Student: The target is a WYL domain-containing protein from Gloeobacterales: MYEPQPVQIRFLKKVAPFIREQRWHPTQSIEEHPDGALTLHMRIPGLAEVMRWVMGYGGDAIVEGCPELVEMIRLESAKMAKNYQ

The starting design is a 94-residue minibinder: SRRRRIRRIVRLFREIMRLYREANRIGESEEMERIYDRIYRLADELLREFSRLDRESQEEVERELERERRRSRGNKLLYGWVLSLMERERRRRR

Co-folded model of the target and the binder:
Amino acid sequence: MYEPQPVQIRFLKKVAPFIREQRWHPTQSIEEHPDGALTLHMRIPGLAEVMRWVMGYGGDAIVEGCPELVEMIRLESAKMAKNYQ
Amino acid sequence: SRRRRIRRIVRLFREIMRLYREANRIGESEEMERIYDRIYRLADELLREFSRLDRESQEEVERELERERRRSRGNKLLYGWVLSLMERERRRRR
């Protein structure tokens, strides 16, 4: 079975409007913050695809839940940083 | 037989995407759970058909579905999930 995992992703003010205007997964919910950011909560399989999607927003998307996803992004970010040294 | 298998994979992919869009419209519910059960069964069938293709045909169908994903303006996360399952299946065979 393709096991969904809970993820929590903070999208900063610059990208939050784009995130708010689309439904990314049927399990999603949005938590609005006073600074204009939002946190997207969803239960979703396929963390590799979620990683690629999140990283597409650069520093304007931060994974705050799902330790496996955080570690995946940490490793990929380090690899990317090495490529530009 | 190879062409029929490729066409079946494409049809399965499209049905999965249709079901996912329906689940997104409905939202979290028992109905959404039933739709996901069917999505998972179709994904398993798709992967079984995909595993029976030679590597060249696997790469061909992956390129075709990637083109379909690009033409689909929305829900890129949805398309990417199935494509990643196929990539994982292909790599498992080495």
């Amino acid at each position: 079975m393709y096991e969904p995992q809970p993820v929590q992703i903070r999208f900063l003010k610059k990208v939050a409007p784009f995130i708010r205007e689309q439904r990314w997964h049927p399990t999603q919910s949005i938590e609005e913050h006073p600074d204009g950011a939002l946190t997207l909560h969803m239960r979703i399989p396929g963390l590799a695809e979620v990683m690629r999607w999140v990283m597409g927003y650069g520093g304007d998307a931060i994974v705050e839940g799902c330790p496996e996803l955080v570690e995946m992004i940490r490793l990929e970010s380090a690899k990317m940083a090495k490529n530009y040294q | 037989s190879r062409r029929r298998r490729i066409r079946r994979i494409v049809r399965l992919f499209r049905e999965i995407m249709r079901l996912y869009r329906e689940a997104n419209r409905i939202g979290e519910s028992e109905e959404m759970e039933r739709i996901y059960d069917r999505i998972y069964r179709l994904a398993d069938e798709l992967l079984r058909e995909f595993s029976r293709l030679d590597r060249e045909s696997q790469e061909e169908v992956e390129r075709e579905l990637e083109r379909e994903r690009r033409r689909s303006r929305g829900n890129k996360l949805l398309y990417g999930w199935v494509l990643s399952l196929m990539e994982r299946e292909r790599r498992r065979r080495r």

Where do they meet?

Tutor: The target site includes a loop running through R23, W24, H25, P26 and T27, strand residues M42 to I44, loop residues Y2 and P45, and a helix bearing E49, R52 and W53. The binder faces it mainly with helices 1, 2 and 4. All the structures and binding outcomes we discuss come from computation, not measurement.

Student: What happens with Y40D and R67E? Binder Y40, in helix 2, rests against target Y2, while R67, in helix 3, has no lasting target contact.

Tutor: This variant underperforms the starting design in silico, and the model cannot place it reliably. Losing an aromatic partner for target Y2 is a plausible cause, though the charge reversal could contribute.

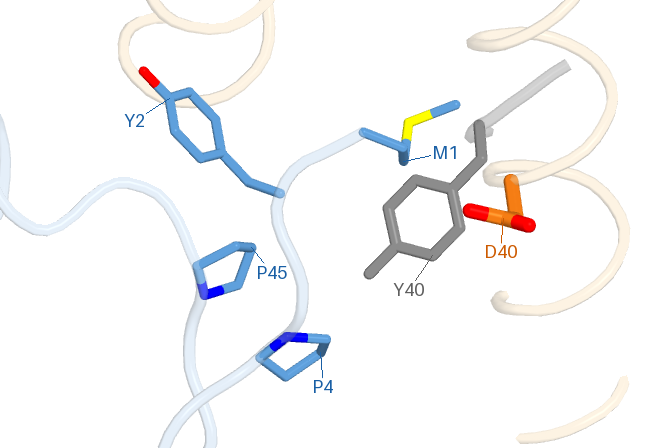
Y40D near target M1, Y2, P4 and P45, with the old side chain gray, the new one orange and the target blue. Dashes in these pictures mark polar contacts in a single prediction; a bond that most other predictions lack is treated as absent in the text.

Student: And L47Q? That helix 2 leucine only grazes target Y2.

Tutor: Computed binding goes down, with no dependable pose. So faint a contact explains little; perhaps leucine supports the binder's own fold.

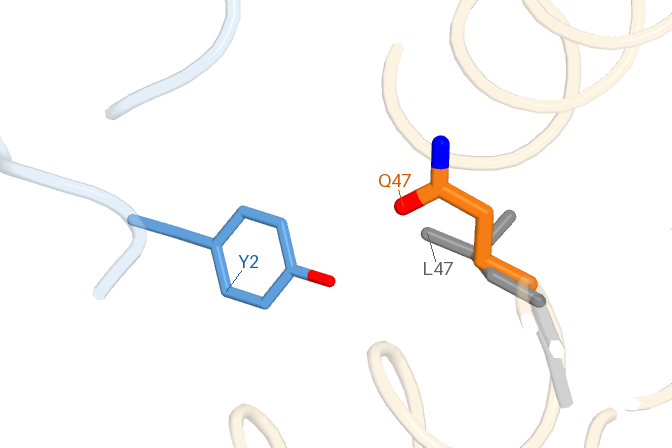
L47Q overlaid on the earlier design's pose, beside target Y2.

Student: Binder loop residue E28 has a backbone hydrogen bond with target P26 and a salt bridge to target R43. What does E28T do?

Tutor: It is predicted to be deleterious, and the docking becomes uncertain. Threonine is short, branched and uncharged, so it may both forfeit the salt bridge and alter the loop's shape.

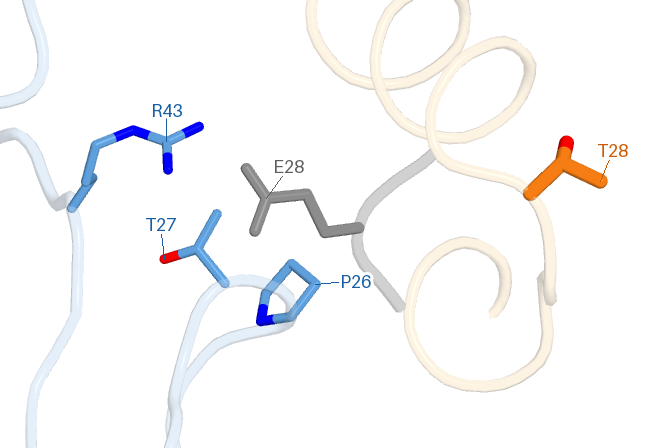
E28T overlaid on the earlier design's pose, with target P26, T27 and R43.

Student: How about N24I with G80M? In helix 1, N24 lies against target R23 and H25, its backbone hydrogen-bonding to R23. In helix 4, G80 hardly reaches target E49.

Tutor: The pair outperforms the start in silico and becomes the working design. I24 settles against target R23 and P26, and M80 against target E49 and R52. Binder N75 gains a hydrogen bond to the target R23 backbone, while those from binder E28 and D44 disappear. Added nonpolar surface probably helps, but neither mutation can be credited alone.

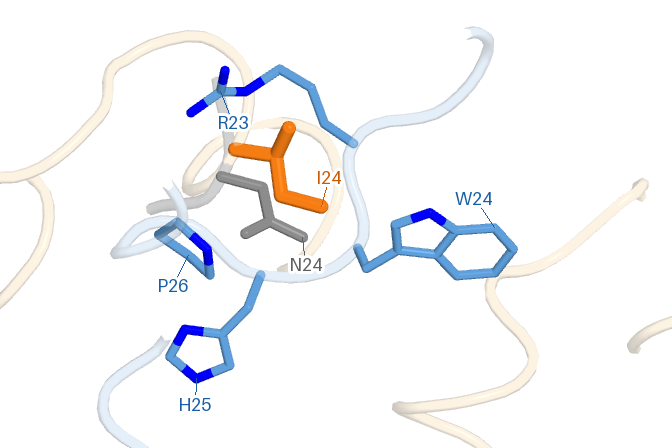
N24I beside target R23, W24, H25 and P26.

Student: Suppose I24Q and Y40E follow, changing the residue on target R23 and P26 and the one on target Y2.

Tutor: Computed binding falls far below the working design, and no trustworthy pose emerges. Both swaps put polar groups where largely nonpolar side chains meet the target, which may be the cost.

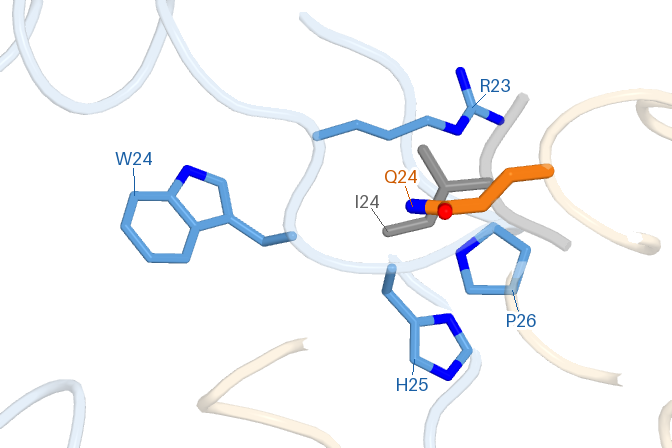
I24Q with target R23, W24, H25 and P26.

Student: What about Y36W and Y40F? These helix 2 tyrosines touch target P26 and Y2, respectively.

Tutor: The variant scores below the working design in silico, with its placement unresolved. Tryptophan may be too bulky, or the Y40 hydroxyl may matter. Staying aromatic at both positions is not enough.

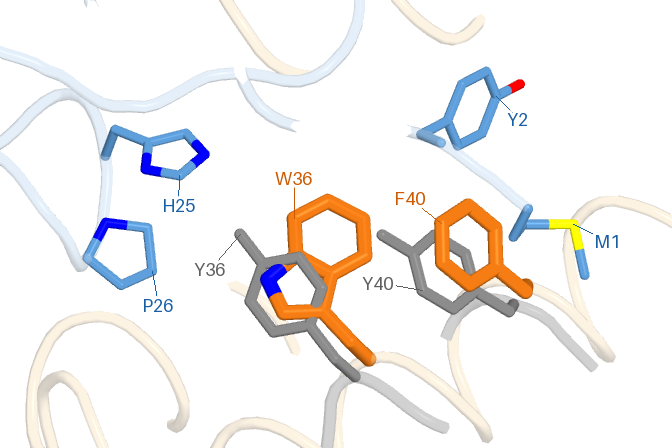
Y36W and Y40F with target M1, Y2, H25 and P26.

Student: E28 now touches target T27 and pairs with target R43, and L85, in helix 4, touches target M1. What of E28Q with L85S?

Tutor: They are predicted to be strongly deleterious, leaving no reliable complex to inspect. Glutamine removes a charge and serine removes nonpolar bulk; either loss could be responsible.

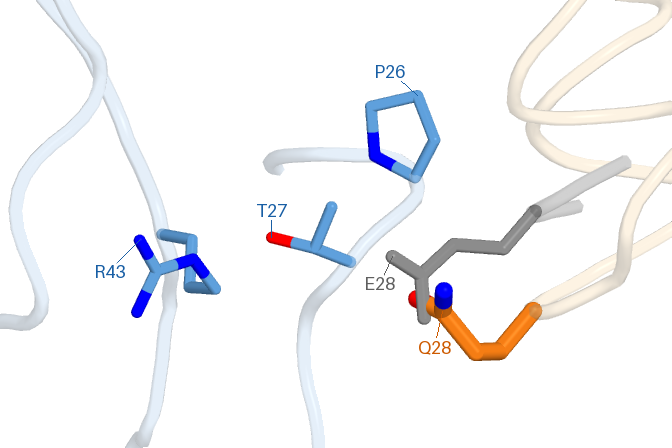
E28Q near target P26, T27 and R43.

Student: And E28D with L77Y? Besides that same glutamate, this changes a helix 4 leucine nestled among target W24, M42, E49 and W53.

Tutor: Computed binding drops sharply, and the pose is uncertain. Aspartate keeps the charge but shortens its reach, while tyrosine may overfill the hollow that leucine occupies.

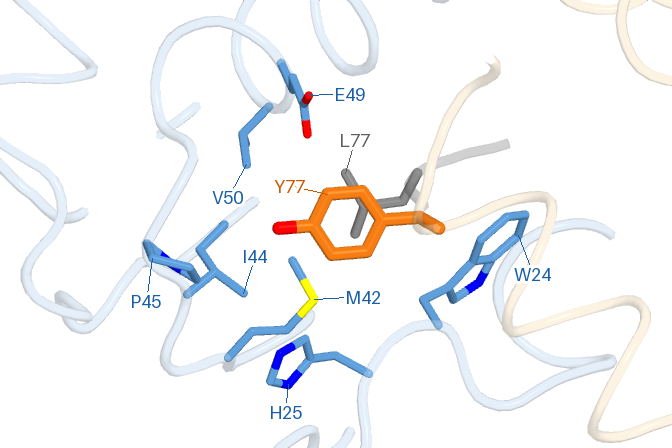
L77Y among target W24, H25, M42, I44, P45, E49 and V50.

Student: How do Y36L and K76I fare? Y36 leans on target P26, and K76, in helix 4, has no consistent target partner.

Tutor: They outperform the working design by a wide margin in silico, and both are carried forward. L36 only brushes target P26, but I76 now meets target W24. Binder A23, M32 and Y40 pick up target P26, T27 and P45, respectively, while L77 and M80 lose target E49. Covering the tryptophan with a hydrophobic side chain is an attractive explanation, although the smaller residue 36 may also let the helices seat better.

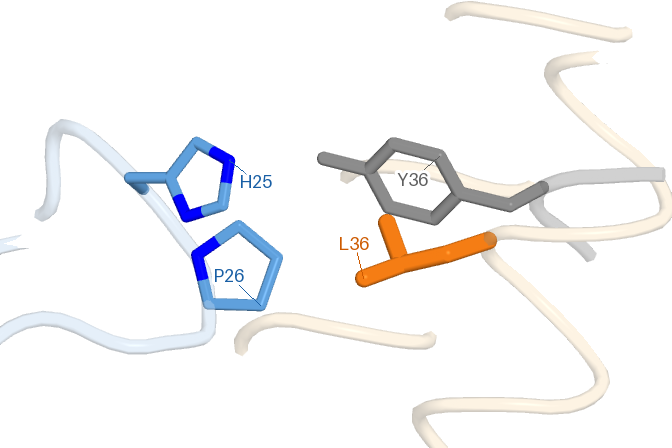
Y36L beside target H25 and P26.

Student: In this working design, Y40 touches target Y2 and P45, and L77 touches target M42 and W53. What happens with Y40R and L77F?

Tutor: The variant underperforms badly in silico and finds no convincing pose. Phenylalanine is hydrophobic but may have the wrong shape for the hollow, and arginine brings charge to a patch of rings.

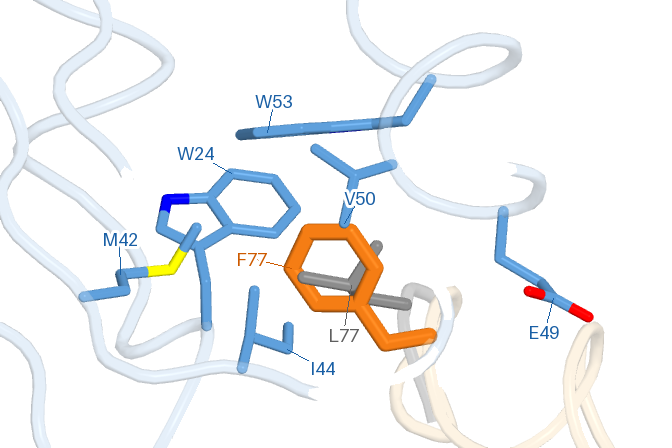
L77F among target W24, M42, I44, E49, V50 and W53.

Student: What about the loop mutations E28P and R73G? Here E28 just rests on target T27, and R73 has no regular target contact.

Tutor: Computed binding goes down. P28 skims target P26, G73 stays unengaged, and binder Y20 loses its packing against target W24, though binder S84 gains a hydrogen bond to target E49. Proline restricts a backbone and glycine loosens it, so altered loop geometry could be the reason.

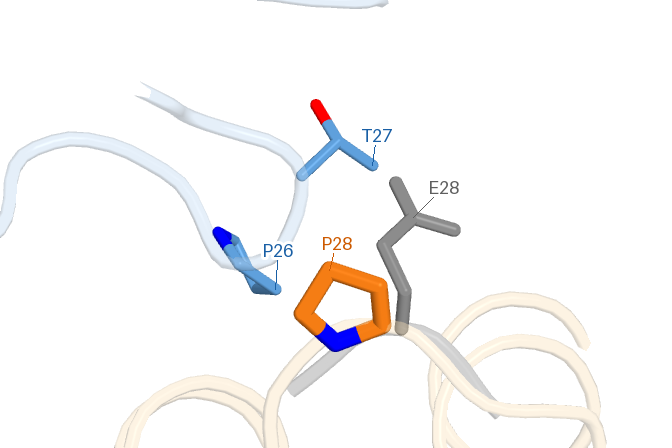
E28P with target P26 and T27.

Student: And A23V with L77R? Binder A23, in helix 1, sits against target P26, and L77 against target M42 and W53.

Tutor: This scores far below the working design in silico, without a credible pose. Burying arginine among nonpolar residues is probably costly, and valine may crowd the proline.

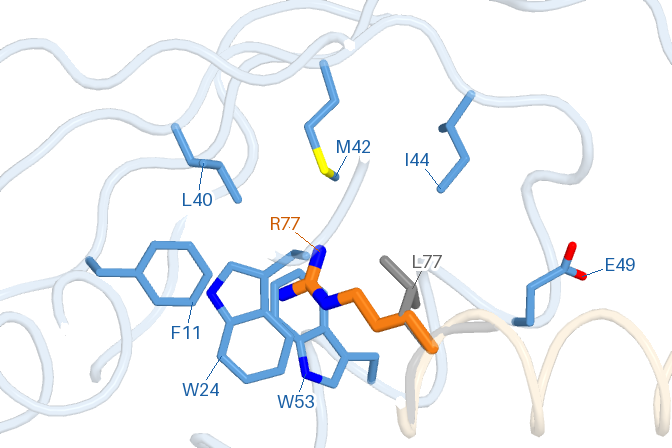
L77R overlaid on the earlier design's pose, among target F11, W24, L40, M42, I44, E49 and W53.

Student: L36 is in faint contact with target P26, and M80 lies across target R52 and W53. How do L36H and M80F do?

Tutor: They are predicted to be highly deleterious. F80 touches target E49, R52 and W53, but H36 has no stable target contact. Binder Y20 loses packing with target W24 and H25, and binder A23 with target P26. The new rings may shift helix 1 away from the target loop, outweighing any local gain.

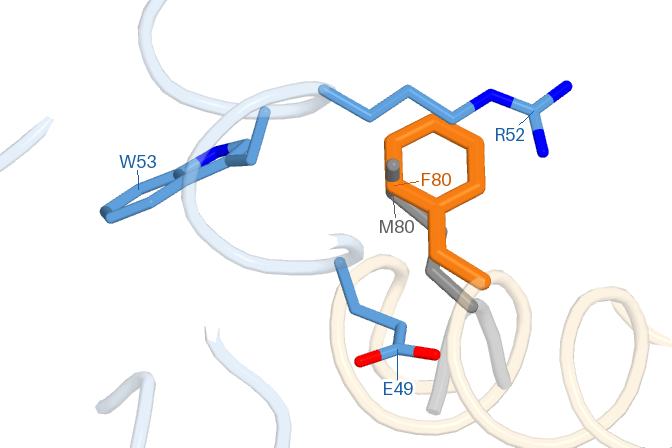
M80F against target E49, R52 and W53.

Student: What about F13Y with Y40E? F13, in helix 1, does not engage the target, while Y40 covers target Y2 and P45.

Tutor: The pair underperforms in silico. Y13 remains unengaged, and E40 keeps target Y2 but not P45. Binder Y20 also loses packing with target W24. Glutamate probably covers this patch less well than tyrosine, though the hydroxyl at 13 could disturb the binder's fold.

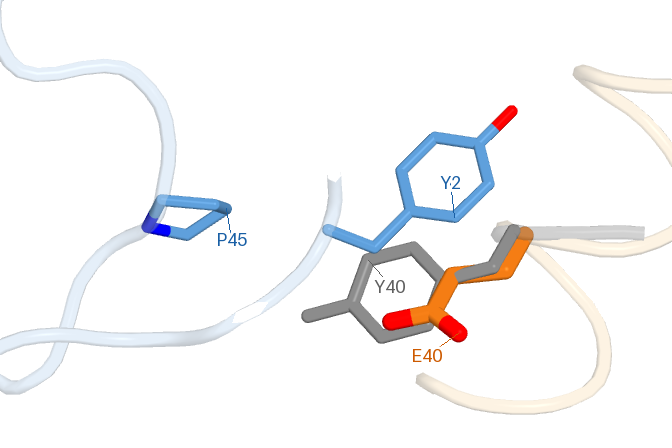
Y40E beside target Y2 and P45.

Student: And Y40S with S84H? That changes the same tyrosine, plus a helix 4 serine that hydrogen-bonds to target R52.

Tutor: Computed binding goes down steeply. H84 touches and hydrogen-bonds to target E49, but S40 merely grazes target M1, and binder D44 loses its hold on target Y2. Uncovering Y2 may cost more than the new bond repays, or histidine may itself be too large.

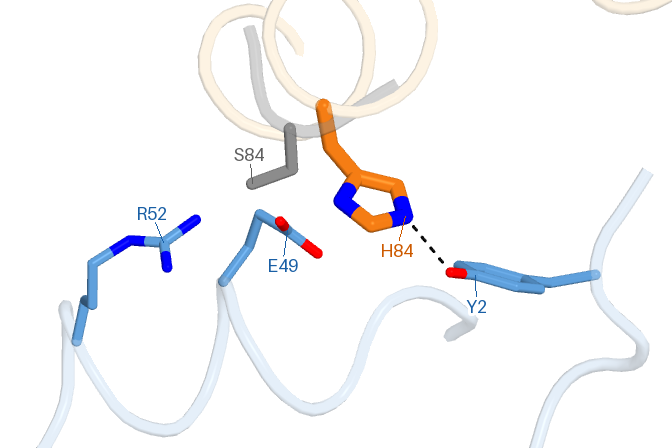
S84H with target Y2, E49 and R52.

Student: Does R55E matter? It reverses a charge in helix 3, with no persistent target contact.

Tutor: It is predicted to be neutral, so the working design keeps R55. The glutamate finds no target partner either, which probably explains the tolerance.

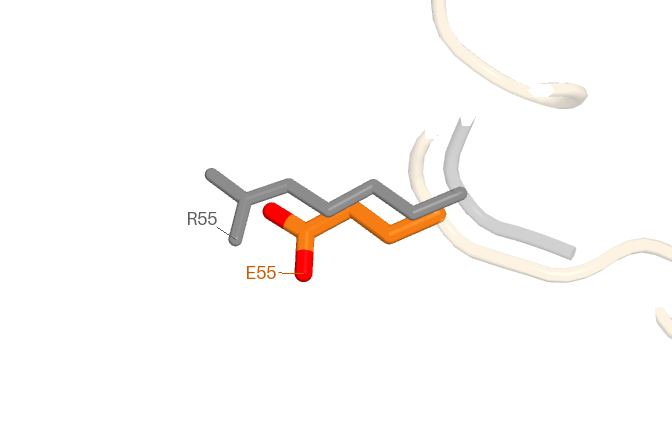
R55E, with no target residue close enough to draw.

Student: What of I24M and R88E? I24 touches target R23 and P26; R88, in helix 4, has no steady partner on the target.

Tutor: This variant scores well below the working design in silico. M24 spreads along target R23 through P26, its backbone hydrogen-bonding to R23, and E88 stays unengaged. Yet binder Y20, M80 and W81 lose packing with target W24, R52 and E49, respectively. Methionine may displace its neighbors, or E88 may repel target E49.

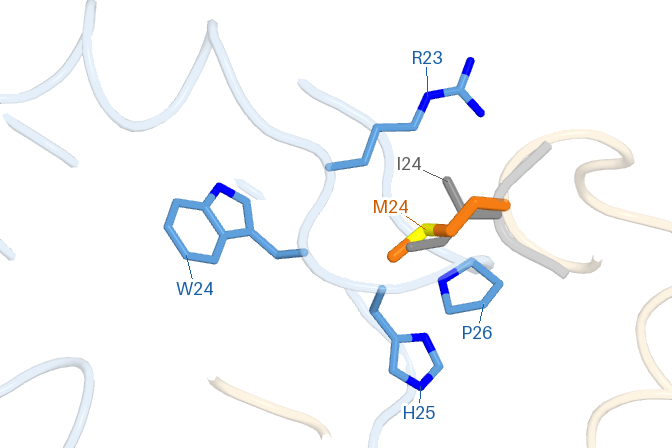
I24M along target R23, W24, H25 and P26.

Student: And I24A with G27H? This changes that isoleucine again, along with a binder loop glycine that just reaches target P26.

Tutor: Predicted binding suffers a large drop. A24 retains only target R23, and H27 makes no lasting target contact. Binder Y20 loses both its packing and its hydrogen bond with target W24. Alanine may be too small, and the loop may need glycine's flexibility.

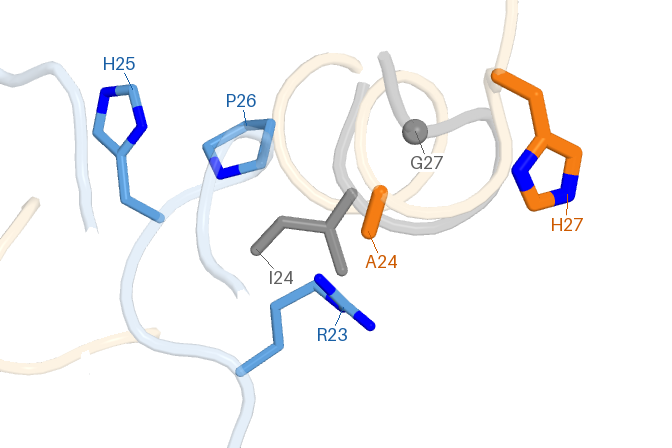
I24A and G27H near target R23, H25 and P26.

Student: What does S84G do alone, given the serine's hydrogen bond to target R52?

Tutor: It is predicted to be beneficial and joins the working design. G84 only brushes target E49, which gains contact with binder M80 and loses it with binder W81. Removing the side chain may let helix 4 settle more comfortably, though the contacts do not clearly explain the gain.

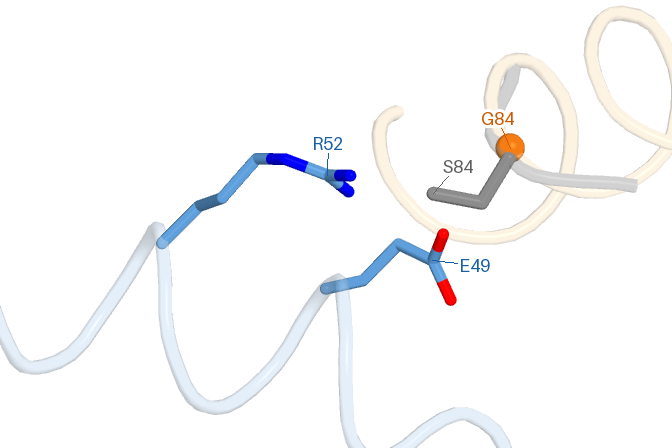
S84G near target E49 and R52.

Student: Which design comes out best overall?

Tutor: The one carrying N24I, Y36L, K76I, G80M and S84G. It far outperforms the start in silico, and its interface is predicted with confidence.

Its sequence is: SRRRRIRRIVRLFREIMRLYREAIRIGESEEMERILDRIYRLADELLREFSRLDRESQEEVERELERERRRSRGNILLYMWVLGLMERERRRRR

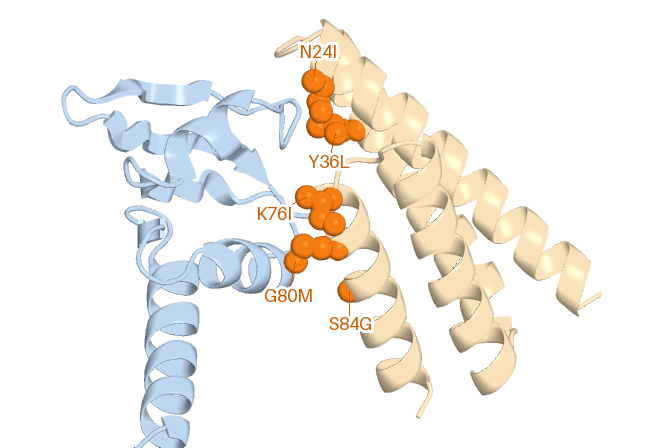
The whole final complex, with the target pale blue, the binder pale orange and side chains that differ from the start as orange spheres.

Student: So what does this target want from a binder?

Tutor: The predictions favor closely fitted, largely nonpolar contacts. On the target's R23 to T27 loop, that means binder Y20, hydrogen-bonded to the target W24 backbone, with small A23 and hydrophobic I24, M32 and I76. Binder L77 fills the hollow formed by target W24, M42, I44 and W53, with flexible M80 alongside and glycine at 84. Binder Y40 and W81 supply rings against target Y2 and P45.

Polar contacts complete the modelled interface: binder E28 and E33 pair with target R43, R88 with target E49, D44 with target Y2, and N75 with the target loop's backbone.

The predictions argue against rings or charge at 77, a ring at 36, and replacing I24, E28, Y40 or L47, although most of that evidence comes from paired mutations. They also discourage chasing an extra hydrogen bond or local contact when it costs Y20 its seat against target W24.